# Fitting an antibody to a SPOR domain-containing protein

How does an antibody grip a surface that is part helix, part strand and part loop? This site on a SPOR domain-containing protein from Chromobacterium piscinae mixes greasy side chains with scattered charges and exposed backbone. A binder has to cover the nonpolar patches while giving hydrogen-bond partners to the polar groups it buries.

Target sequence: MTKATDAAKDGRQAMPRAATNPAEDLRQAYSADYTGSPREIARDLADAIGWRFEERGAADNTAIVRIKSASQPALTVLQAIGDQFPYVLVVDAKTRTIALDYTRMIIGSPAAAKAPDKPPSQKYAMDGGIFAKRALATRVAAAYKTKGFDSQIQDVGRKFQVRIGPFLDDGAGERKVREALGPLRRLP

Starting antibody Fv: VH: EVQLLESGGGLVQPGGSLRLSCAASGFTFSDYLMSWVRQAPGKGLELVSDIFPKPRNYATYYSDSVKDRFTISRDDSKNTLYLQMNSLRAEDTAVYYCTVLKGDTTDYWGQGTLVTVSS VL: DIQLTQSPSSLSASVGDRVTITCRASQSVTYNIYNLLHWYQQKPGKAPKLLIYRASRLASGVPSRFSGSGSGTDFTLTISSLQPEDFATYYCQHVYQPPRTFGGGTKVEIK

This is the structural model for those sequences.
């Protein structure tokens, strides 16, 4: 590789991208003849339109998609990926983000049948509060522990949510929480 | 080929009970969401109940019209779906379809079994 | 519950006619890129058959004269050139949230 080749690539990447509205970005043509991971093609498409790519939750790398596009709009290709992806593909126009959300499943999805030996994805948590400081969330979680309830702290933006659980969706967990702590909201 | 065969329909008096069965073959039964959909004579389609497969902890759904009277169940070792119908009413008169969902679409339907609730 | 209202409830048409059926949801059944509305065809004395899924995608084996469109609350099923075998009742269904309700149906009769 020559220094001139690297400088040319760096020069192109240094140019500010012109501002566009998200709808125009999603109309950009995207071509693919691809069989493989939904992650790889979704990331590539996001890069092609200048959007962020992220994954939410614990990734399941077992899914395979088959995508064939001849200059179709990016949104059309994202919909085709979403049709084959057993979880939820999110197009967030406000943040210019393409996300694979493994915390949610399509109803009746074959991916639910291919879940690992871990408990079913029907577990839920209860809302133990959202706090500005992790130290306070930690103290609250410890208080729940002394009452017999496990909890975890999840970052939500710049705040800290105490999630009580997880519980199996069999009614026993919610009843125990209501008796000991009062009614609390279920979390997604 | 996928086959769904309902049985157990018939004539029953109000307040009575019936148990519907659906024998399934041609697919891995234990992997799929199974449902009952009914159709009253000359009327439209109504979802009765869903039962999820084992990875979803056999979670169930019931329409409000049948909740607390009907119980859906499945036996994955026998490839069989069941609907226990108690406290039957005239408005439960319908053809009952056993169905299989592929993703979120109802791709396979049985032939239906008629339940008639009449004095 | 999300209510689906189909229009018309019935129609009569001749072979070769363009037929349009609508389905209106009481609230949006679109989640992000997903139009969570399906269409089924039911012929007399038969079980329903999946026709169109996700508002616009043809199920396997469905002739190309069938098409679907729409998003949010308003959806349309179109038969571009009605054939004798299209004499049936058509149902929309949402799968946005439980309960997965059906529309009231549209009966298509041949003149």
């Amino acid at each position: 590789m020559t220094k001139a080749t690297d400088a040319a690539k760096d020069g192109r990447q240094a140019m500010p991208r012109a501002a566009t509205n998200p709808a125009e970005d999603l109309r950009q043509a995207y071509s693919a003849d691809y069989t493989g991971s939904p992650r790889e093609i979704a990331r590539d498409l996001a890069d092609a339109i200048g959007w962020r790519f992220e994954e939410r939750g614990a990734a399941d790398n077992t899914a395979i998609v088959r995508i064939k596009s001849a200059s179709q709009p990016a949104l059309t290709v994202l919909q085709a990926i979403g049709d084959q992806f057993p979880y939820v593909l999110v197009v967030d126009a406000k943040t210019r983000t393409i996300a694979l959300d493994y915390t949610r499943m399509i109803i009746g999805s074959p991916a639910a049948a291919k879940a690992p030996d871990k408990p079913p994805s029907q577990k839920y948590a209860m809302d133990g509060g959202i706090f500005a400081k992790r130290a306070l969330a930690t103290r609250v979680a410890a208080a729940y522990k002394t009452k017999g309830f496990d909890s975890q702290i999840q970052d939500v933006g710049r705040k800290f949510q105490v999630r009580i659980g997880p519980f199996l969706d069999d009614g026993a967990g919610e009843r125990k929480v209501r008796e000991a702590l009062g009614p609390l909201r279920r979390l997604p | 080929e996928v086959q769904l065969l309902e049985s157990g329909g018939g004539l029953v008096q109000p307040g009575g009970s019936l148990r519907l069965s659906c024998a399934a073959s041609g697919f891995t039964f234990s992997d799929y969401l199974m449902s009952w959909v009914r159709q009253a004579p000359g009327k439209g389609l109504e979802l009765v109940s869903d039962i999820f497969p084992k990875p979803r902890n056999y979670a169930t759904y019931y329409s409000d019209s049948v909740k607390d009277r009907f119980t859906i169940s499945r036996d994955d070792s026998k490839n069989t779906l069941y609907l226990q119908m108690n406290s039957l009413r005239a408005e439960d008169t319908a053809v009952y379809y056993c169905t299989v969902l592929k993703g979120d679409t109802t791709d396979y339907w049985g032939q239906g079994t008629l339940v008639t609730v009449s004095s | 519950d999300i209510q689906l209202t189909q229009s018309p409830s019935s129609l009569s048409a001749s072979v070769g006619d363009r037929v349009t059926i609508t389905c209106r949801a009481s609230q949006s059944v679109t989640y992000n890129i997903y139009n969570l509305l399906h269409w089924y065809q039911q012929k007399p004395g038969k079980a329903p058959k999946l026709l169109i899924y996700r508002a616009s995608r043809l199920a396997s084996g469905v002739p190309s004269r069938f098409s679907g469109s729409g998003s949010g609350t308003d959806f349309t099923l179109t038969i571009s050139s009605l054939q004798p075998e299209d004499f049936a009742t058509y149902y929309c269904q949402h799968v946005y949230q439980p309960p997965r309700t059906f529309g009231g149906g549209t009966k298509v009769e041949i003149k």

All structures here are computed, and every verdict on binding comes from a prediction, not a measurement. H: and L: mark the binder's heavy and light chains, each numbered sequentially, and unprefixed residues belong to the target.

In the starting model, the light chain's first binding loop, CDR-L1, lies against the Val88–Val91 strand, while L:Arg54 and L:Arg57 form salt bridges with Asp83. The heavy chain meets the loop around Ile107. Each round mutates the running best, beginning with this design.

## Round 1: L:Tyr31→Lys

Following L:Tyr31→Lys, the complex shows greatly impaired predicted binding. The tyrosine rests against Val88 and Arg104 and hydrogen-bonds to the latter, whereas the variant cannot be placed reliably. Lysine removes a flat ring and brings positive charge near an arginine, either of which could hurt.

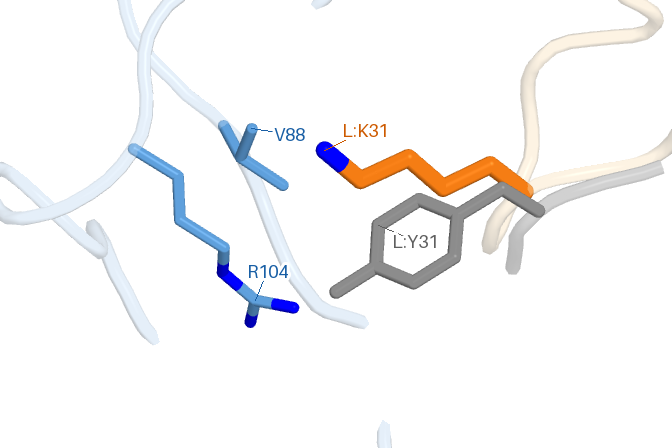
L:Tyr31→Lys on the earlier pose near Val88 and Arg104, with the old side chain gray, the new one orange and target residues blue. In every panel, a dashed line is a polar contact in that particular model; only those that persist from model to model count as bonds in the text.

## Round 2: H:Ala59→Leu and L:Val95→Ile

With H:Ala59→Leu and L:Val95→Ile, the binder is predicted to underperform the running best badly. H:Ala59 has no lasting contact with the target, and L:Val95 only grazes Ile107. Both replacements add bulk, but the variant's pose is uncertain and the contacts do not explain the loss.

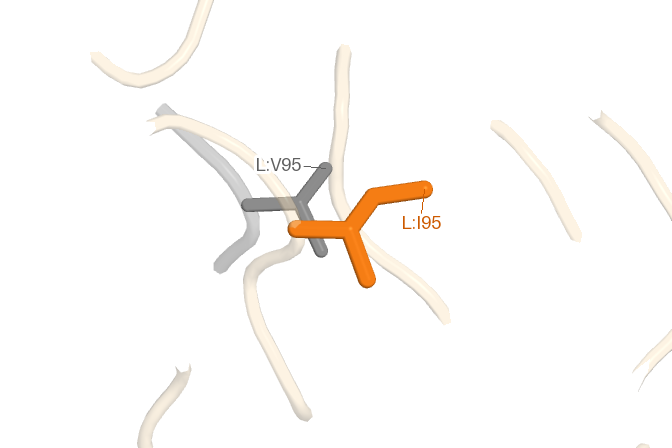
L:Val95→Ile on the earlier pose, with no target residue close enough to draw.

## Round 3: H:Pro55→Asp and L:Arg57→Gly

Set against the running best, H:Pro55→Asp with L:Arg57→Gly is at a large predicted disadvantage. H:Pro55 makes no consistent contact, but L:Arg57 in CDR-L2 pairs with Asp83, which glycine cannot do. Losing that salt bridge is a plausible cause, though the paired mutations and an unsettled pose leave the question open.

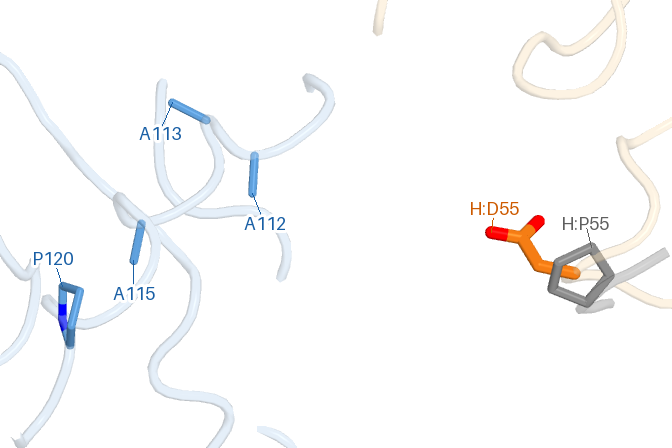
H:Pro55→Asp with Ala112, Ala113, Ala115 and Pro120.

## Round 4: L:Tyr34→Phe

The model says L:Tyr34→Phe sharply weakens the interface. This CDR-L1 tyrosine lies against Gly82 and Ile106 and hydrogen-bonds to the backbone of Gly82 and Leu89. Phenylalanine keeps the ring but lacks the hydroxyl, and no dependable pose emerges. That suggests the hydroxyl helps anchor the loop.

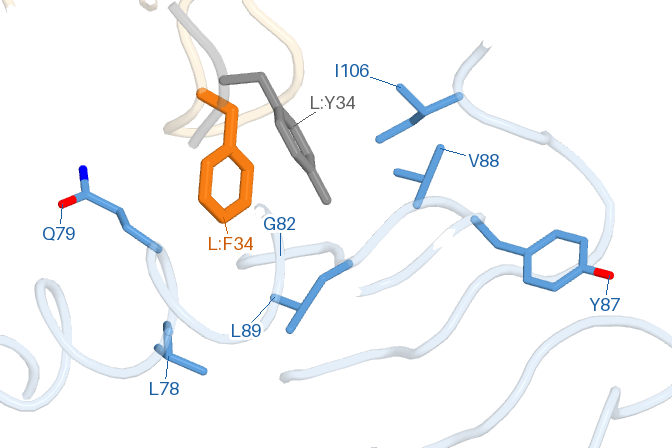
L:Tyr34→Phe among target residues including Gly82, Leu89 and Ile106.

## Round 5: H:Arg56→Ser

Should the binder carry H:Arg56→Ser, its affinity is expected to fall steeply. This CDR-H2 arginine has no stable contact in the starting design, yet the serine variant fails to settle on the target. The contacts offer no explanation.

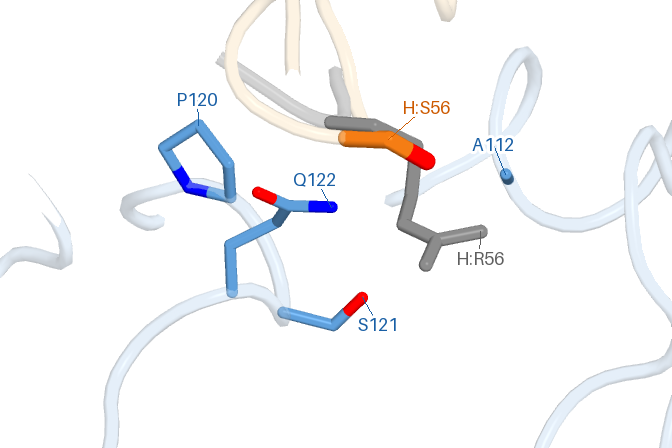
H:Arg56→Ser on the earlier pose near Ala112, Pro120, Ser121 and Gln122.

## Round 6: H:Leu33→Phe, H:Phe52→Tyr, H:Gly103→Ser and H:Asp104→Leu

Together, H:Leu33→Phe, H:Phe52→Tyr, H:Gly103→Ser and H:Asp104→Leu bring a large predicted improvement and become the running best.

The pose shifts. In CDR-H1, H:Leu33 touched Ile107 and Gly108, and its replacement covers Gly108 and Ala113. In CDR-H2, H:Tyr52 trades the phenylalanine's contact with Ile107 for one with Ala113 and a hydrogen bond to the Gly108 backbone.

In CDR-H3, H:Ser103 brushes Pro110, where glycine skimmed Ile107–Ser109. H:Leu104 lies against Asp83 and Pro110, giving up the aspartate's contact with Ile106 and its backbone hydrogen bond to Ile107. Elsewhere, H:Pro53 gains Ala113, H:Leu101 gains Pro110 and L:Pro98 gains Ile107.

Larger nonpolar surfaces and a well-placed hydroxyl plausibly suit this largely uncharged stretch of loop, but no single mutation can take the credit.

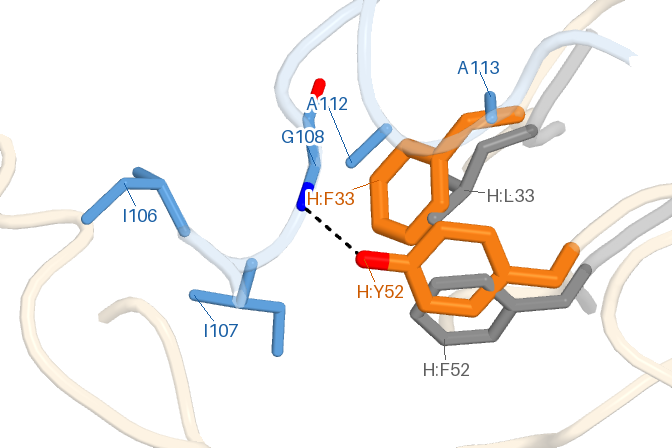
H:Phe52→Tyr and H:Leu33→Phe, with the old binder laid onto the new pose, near Ile107, Gly108 and Ala113.

## Round 7: H:Asp107→Thr and L:Gln97→Ser

Following H:Asp107→Thr and L:Gln97→Ser, modelled binding is much poorer. H:107 stays clear of the target and L:97 only skims Ile107, both before and after. The losses appear elsewhere: H:Tyr52 drops its bond to Gly108, and both it and H:Pro53 leave Ala113. The effect may be indirect, through how the loops sit.

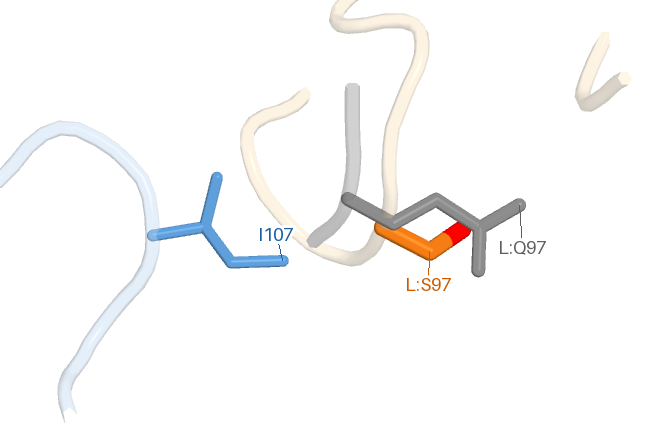
L:Gln97→Ser beside Ile107.

## Round 8: H:Arg56→Glu and L:Pro98→Val

The binder with H:Arg56→Glu and L:Pro98→Val is predicted to fall far short of the running best. In the current pose, H:Arg56 leans on Met105 and hydrogen-bonds to the Ala112 backbone, while L:Pro98 in CDR-L3 touches Ile107. The variant finds no convincing placement. Reversing a charge or removing proline's backbone constraint could each be responsible.

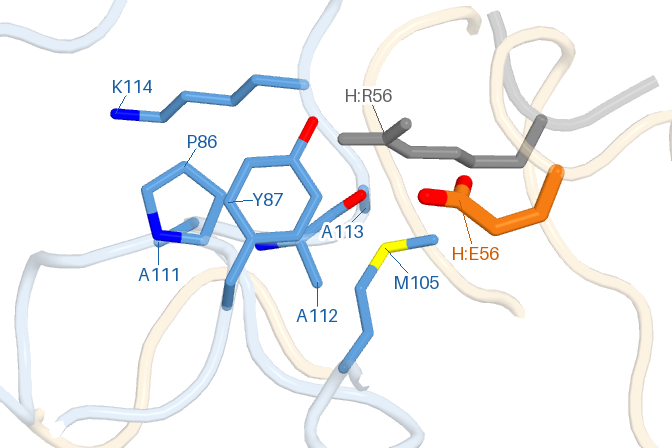
H:Arg56→Glu on the earlier pose, near residues including Met105 and Ala112.

## Round 9: H:Thr105→Ser

Comparing H:Thr105→Ser with the running best, the predicted advantage goes to the variant, which is carried forward. The mutation removes a methyl group in CDR-H3. Neither residue keeps contact with the target, so direct interactions do not account for the gain.

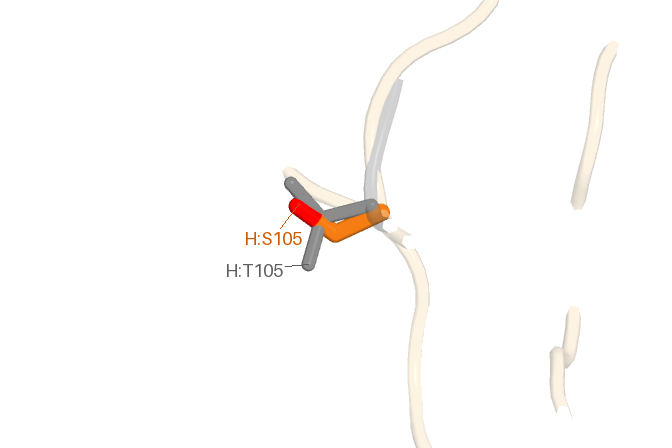
H:Thr105→Ser, with no target residue near enough to show.

## Round 10: L:Tyr34→Phe

On this updated background, the model says L:Tyr34→Phe greatly weakens the interface. This time there is a pose to inspect. The ring touches Gln79, Gly82 and Leu89 instead of Gly82, Val88 and Ile106, and the hydrogen bonds to the Gly82 and Leu89 backbone are gone. A new backbone-mediated bond from L:Tyr96 to Arg104 does not compensate. As in round 4, nonpolar contact alone appears insufficient here.

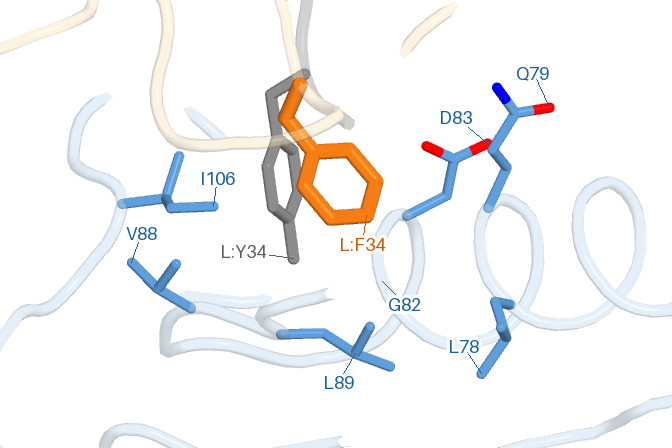
L:Tyr34→Phe with neighbours including Gln79, Gly82, Val88, Leu89 and Ile106.

## Round 11: H:Arg56→Phe and L:Tyr34→Phe

Should the binder carry both H:Arg56→Phe and L:Tyr34→Phe, its predicted affinity drops sharply. In the running best, H:Arg56 touches Met105 and Ala113 and forms a salt bridge with Asp117. The variant lacks both that charge and the L:Tyr34 hydroxyl, and its pose is unresolved. Since L:Tyr34→Phe is damaging by itself, this says little about phenylalanine at H:56.

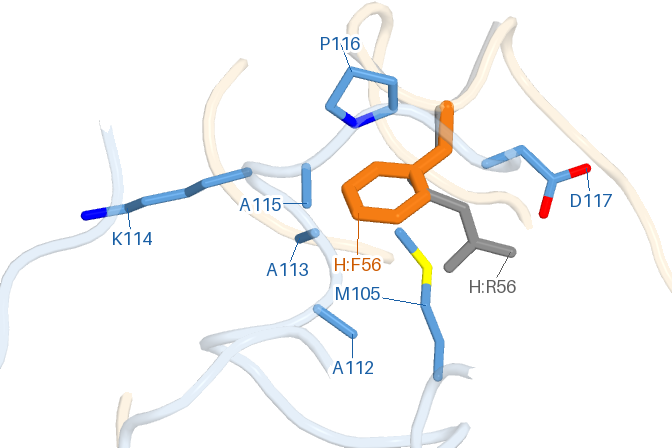
H:Arg56→Phe on the earlier pose, near residues including Met105, Ala113 and Asp117.

## Round 12: H:Pro55→Ser and H:Arg56→Phe

H:Pro55→Ser with H:Arg56→Phe amounts to a predicted improvement, and the pair joins the running best.

The pose shifts again. H:Ser55 lets go of Lys114, which the proline touched. H:Phe56 gives up the arginine's contact with Ala113 and its salt bridge to Asp117, keeps Met105, and gains Tyr87, Thr103 and Arg104. H:Tyr52 moves its hydrogen bond from the backbone of Gly108 to that of Ser109, H:Pro53 moves from Ala113 to Met105, and H:Phe33 picks up Ile107. H:Leu101 leaves Pro110.

An aromatic ring plausibly suits the patch around Tyr87 and Met105, and replacing proline may free the loop to reach it. Their separate contributions remain unknown.

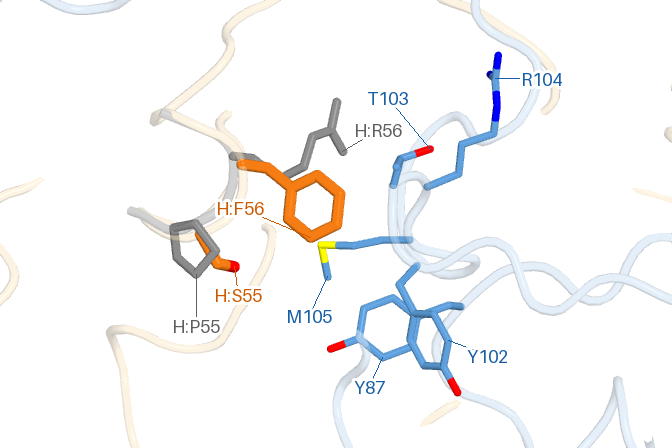
H:Arg56→Phe and H:Pro55→Ser, with the old binder laid onto the new pose, near Tyr87, Thr103, Arg104 and Met105.

## Round 13: H:Tyr52→Arg and H:Tyr58→Phe

After H:Tyr52→Arg and H:Tyr58→Phe, computed binding is severely impaired. H:Tyr52 covers Met105 and bonds to the Ser109 backbone, whereas H:Tyr58 has no regular contact. The variant has no trustworthy pose. Putting a flexible, charged chain where a ring met methionine is the likelier problem, though it is not tested alone.

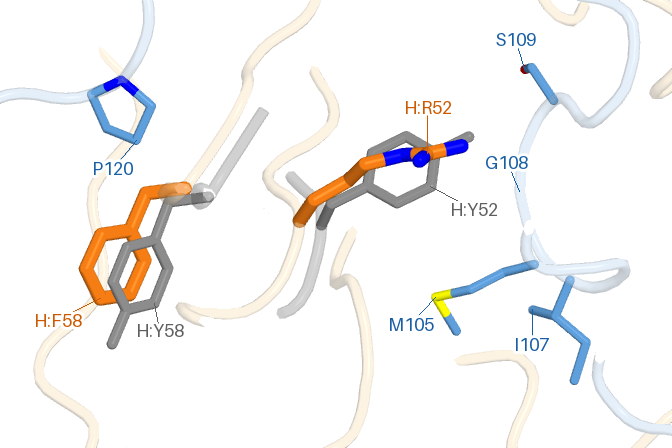
H:Tyr52→Arg and H:Tyr58→Phe on the earlier pose, near residues including Met105 and Ser109.

## Round 14: H:Pro53→Leu

With H:Pro53→Leu, the binder is expected to trail the running best by a wide margin. The proline sits against Met105, and the leucine variant cannot be docked with confidence. Both are nonpolar, so proline's compact shape or its hold on the CDR-H2 backbone probably matters.

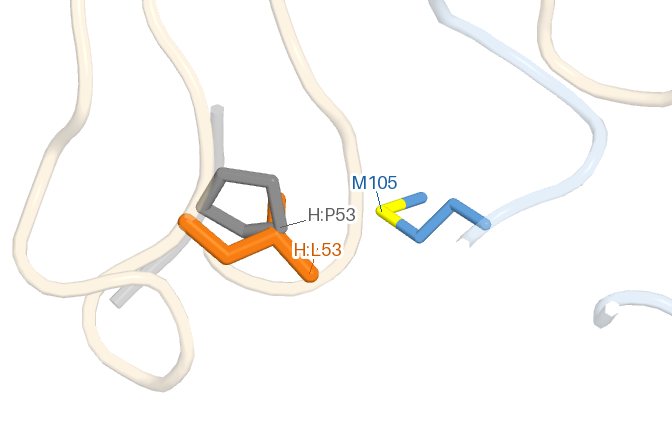
H:Pro53→Leu on the earlier pose beside Met105.

## Round 15: H:Phe56→Gln and L:Gln97→Glu

Between H:Phe56→Gln with L:Gln97→Glu and the running best, the prediction strongly favors the running best. H:Gln56 retains Met105 but loses Tyr87, Thr103 and Arg104. The light contact at L:97 moves from Ser109 and Ala112 to Ile107.

As the pose shifts, H:Tyr52 leaves Met105 and bonds to Gly108 instead of Ser109, H:Phe33 swaps Ile107 for Ser109, and H:Leu104 meets Asp83. The result fits a need for the ring at H:56 in this design, although the added light-chain charge may contribute.

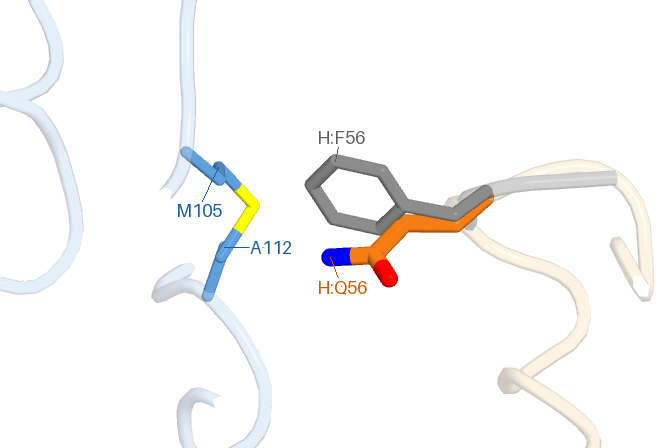
H:Phe56→Gln, with the old binder laid onto the new pose, near Met105 and Ala112.

## The final design and what the target favors

The best design overall comes from round 12: VH: EVQLLESGGGLVQPGGSLRLSCAASGFTFSDYFMSWVRQAPGKGLELVSDIYPKSFNYATYYSDSVKDRFTISRDDSKNTLYLQMNSLRAEDTAVYYCTVLKSLSTDYWGQGTLVTVSS VL: DIQLTQSPSSLSASVGDRVTITCRASQSVTYNIYNLLHWYQQKPGKAPKLLIYRASRLASGVPSRFSGSGSGTDFTLTISSLQPEDFATYYCQHVYQPPRTFGGGTKVEIK

It carries H:Leu33→Phe, H:Phe52→Tyr, H:Pro55→Ser, H:Arg56→Phe, H:Gly103→Ser, H:Asp104→Leu and H:Thr105→Ser, with the light chain unchanged. Its interface is confidently modelled, and it is predicted to bind far better than the start.

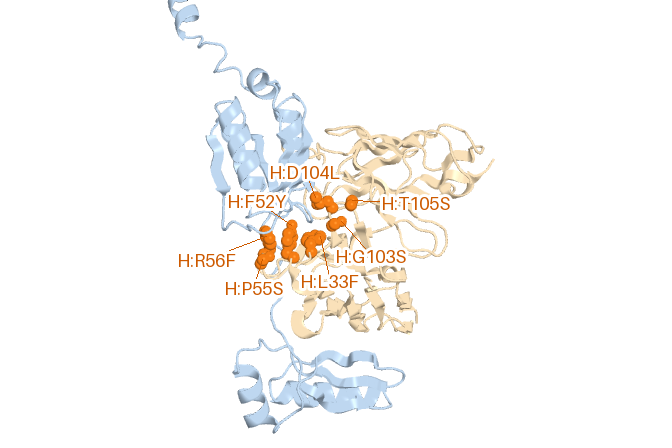
The final complex, with the target pale blue, the binder pale orange and side chains that differ from the start as orange spheres.

Along the strand and helix, the predictions favor a light chain that combines packing with polar anchors. The best-supported requirement is tyrosine at L:34, whose hydroxyl can reach the Leu89 backbone. Around it, L:Tyr31 covers Val88, Pro110 and Ala111, L:Asn32 bonds to the Val91 backbone, and L:Ile33 fits against Gln79, Leu89 and Val91. L:Arg54 and L:Arg57 supply positive charge for Asp83.

Across the target's loop, they favor rings and nonpolar side chains. H:Tyr52, H:Pro53 and H:Phe56 gather around Met105, with the tyrosine also bonding to the Ser109 backbone. H:Phe33, H:Leu101 and H:Leu104 cover Ile107, and L:Pro98 meets Ser109 and Ala112. Most of the heavy-chain changes arrive in groups, so they are best kept together.

The predictions argue against phenylalanine at L:34, lysine at L:31 and leucine at H:53. Less directly, they warn against arginine at H:52, serine, glutamate or glutamine at H:56, and stripping the charge from L:57. Even positions away from the target need checking, since changes there can move predicted binding in either direction.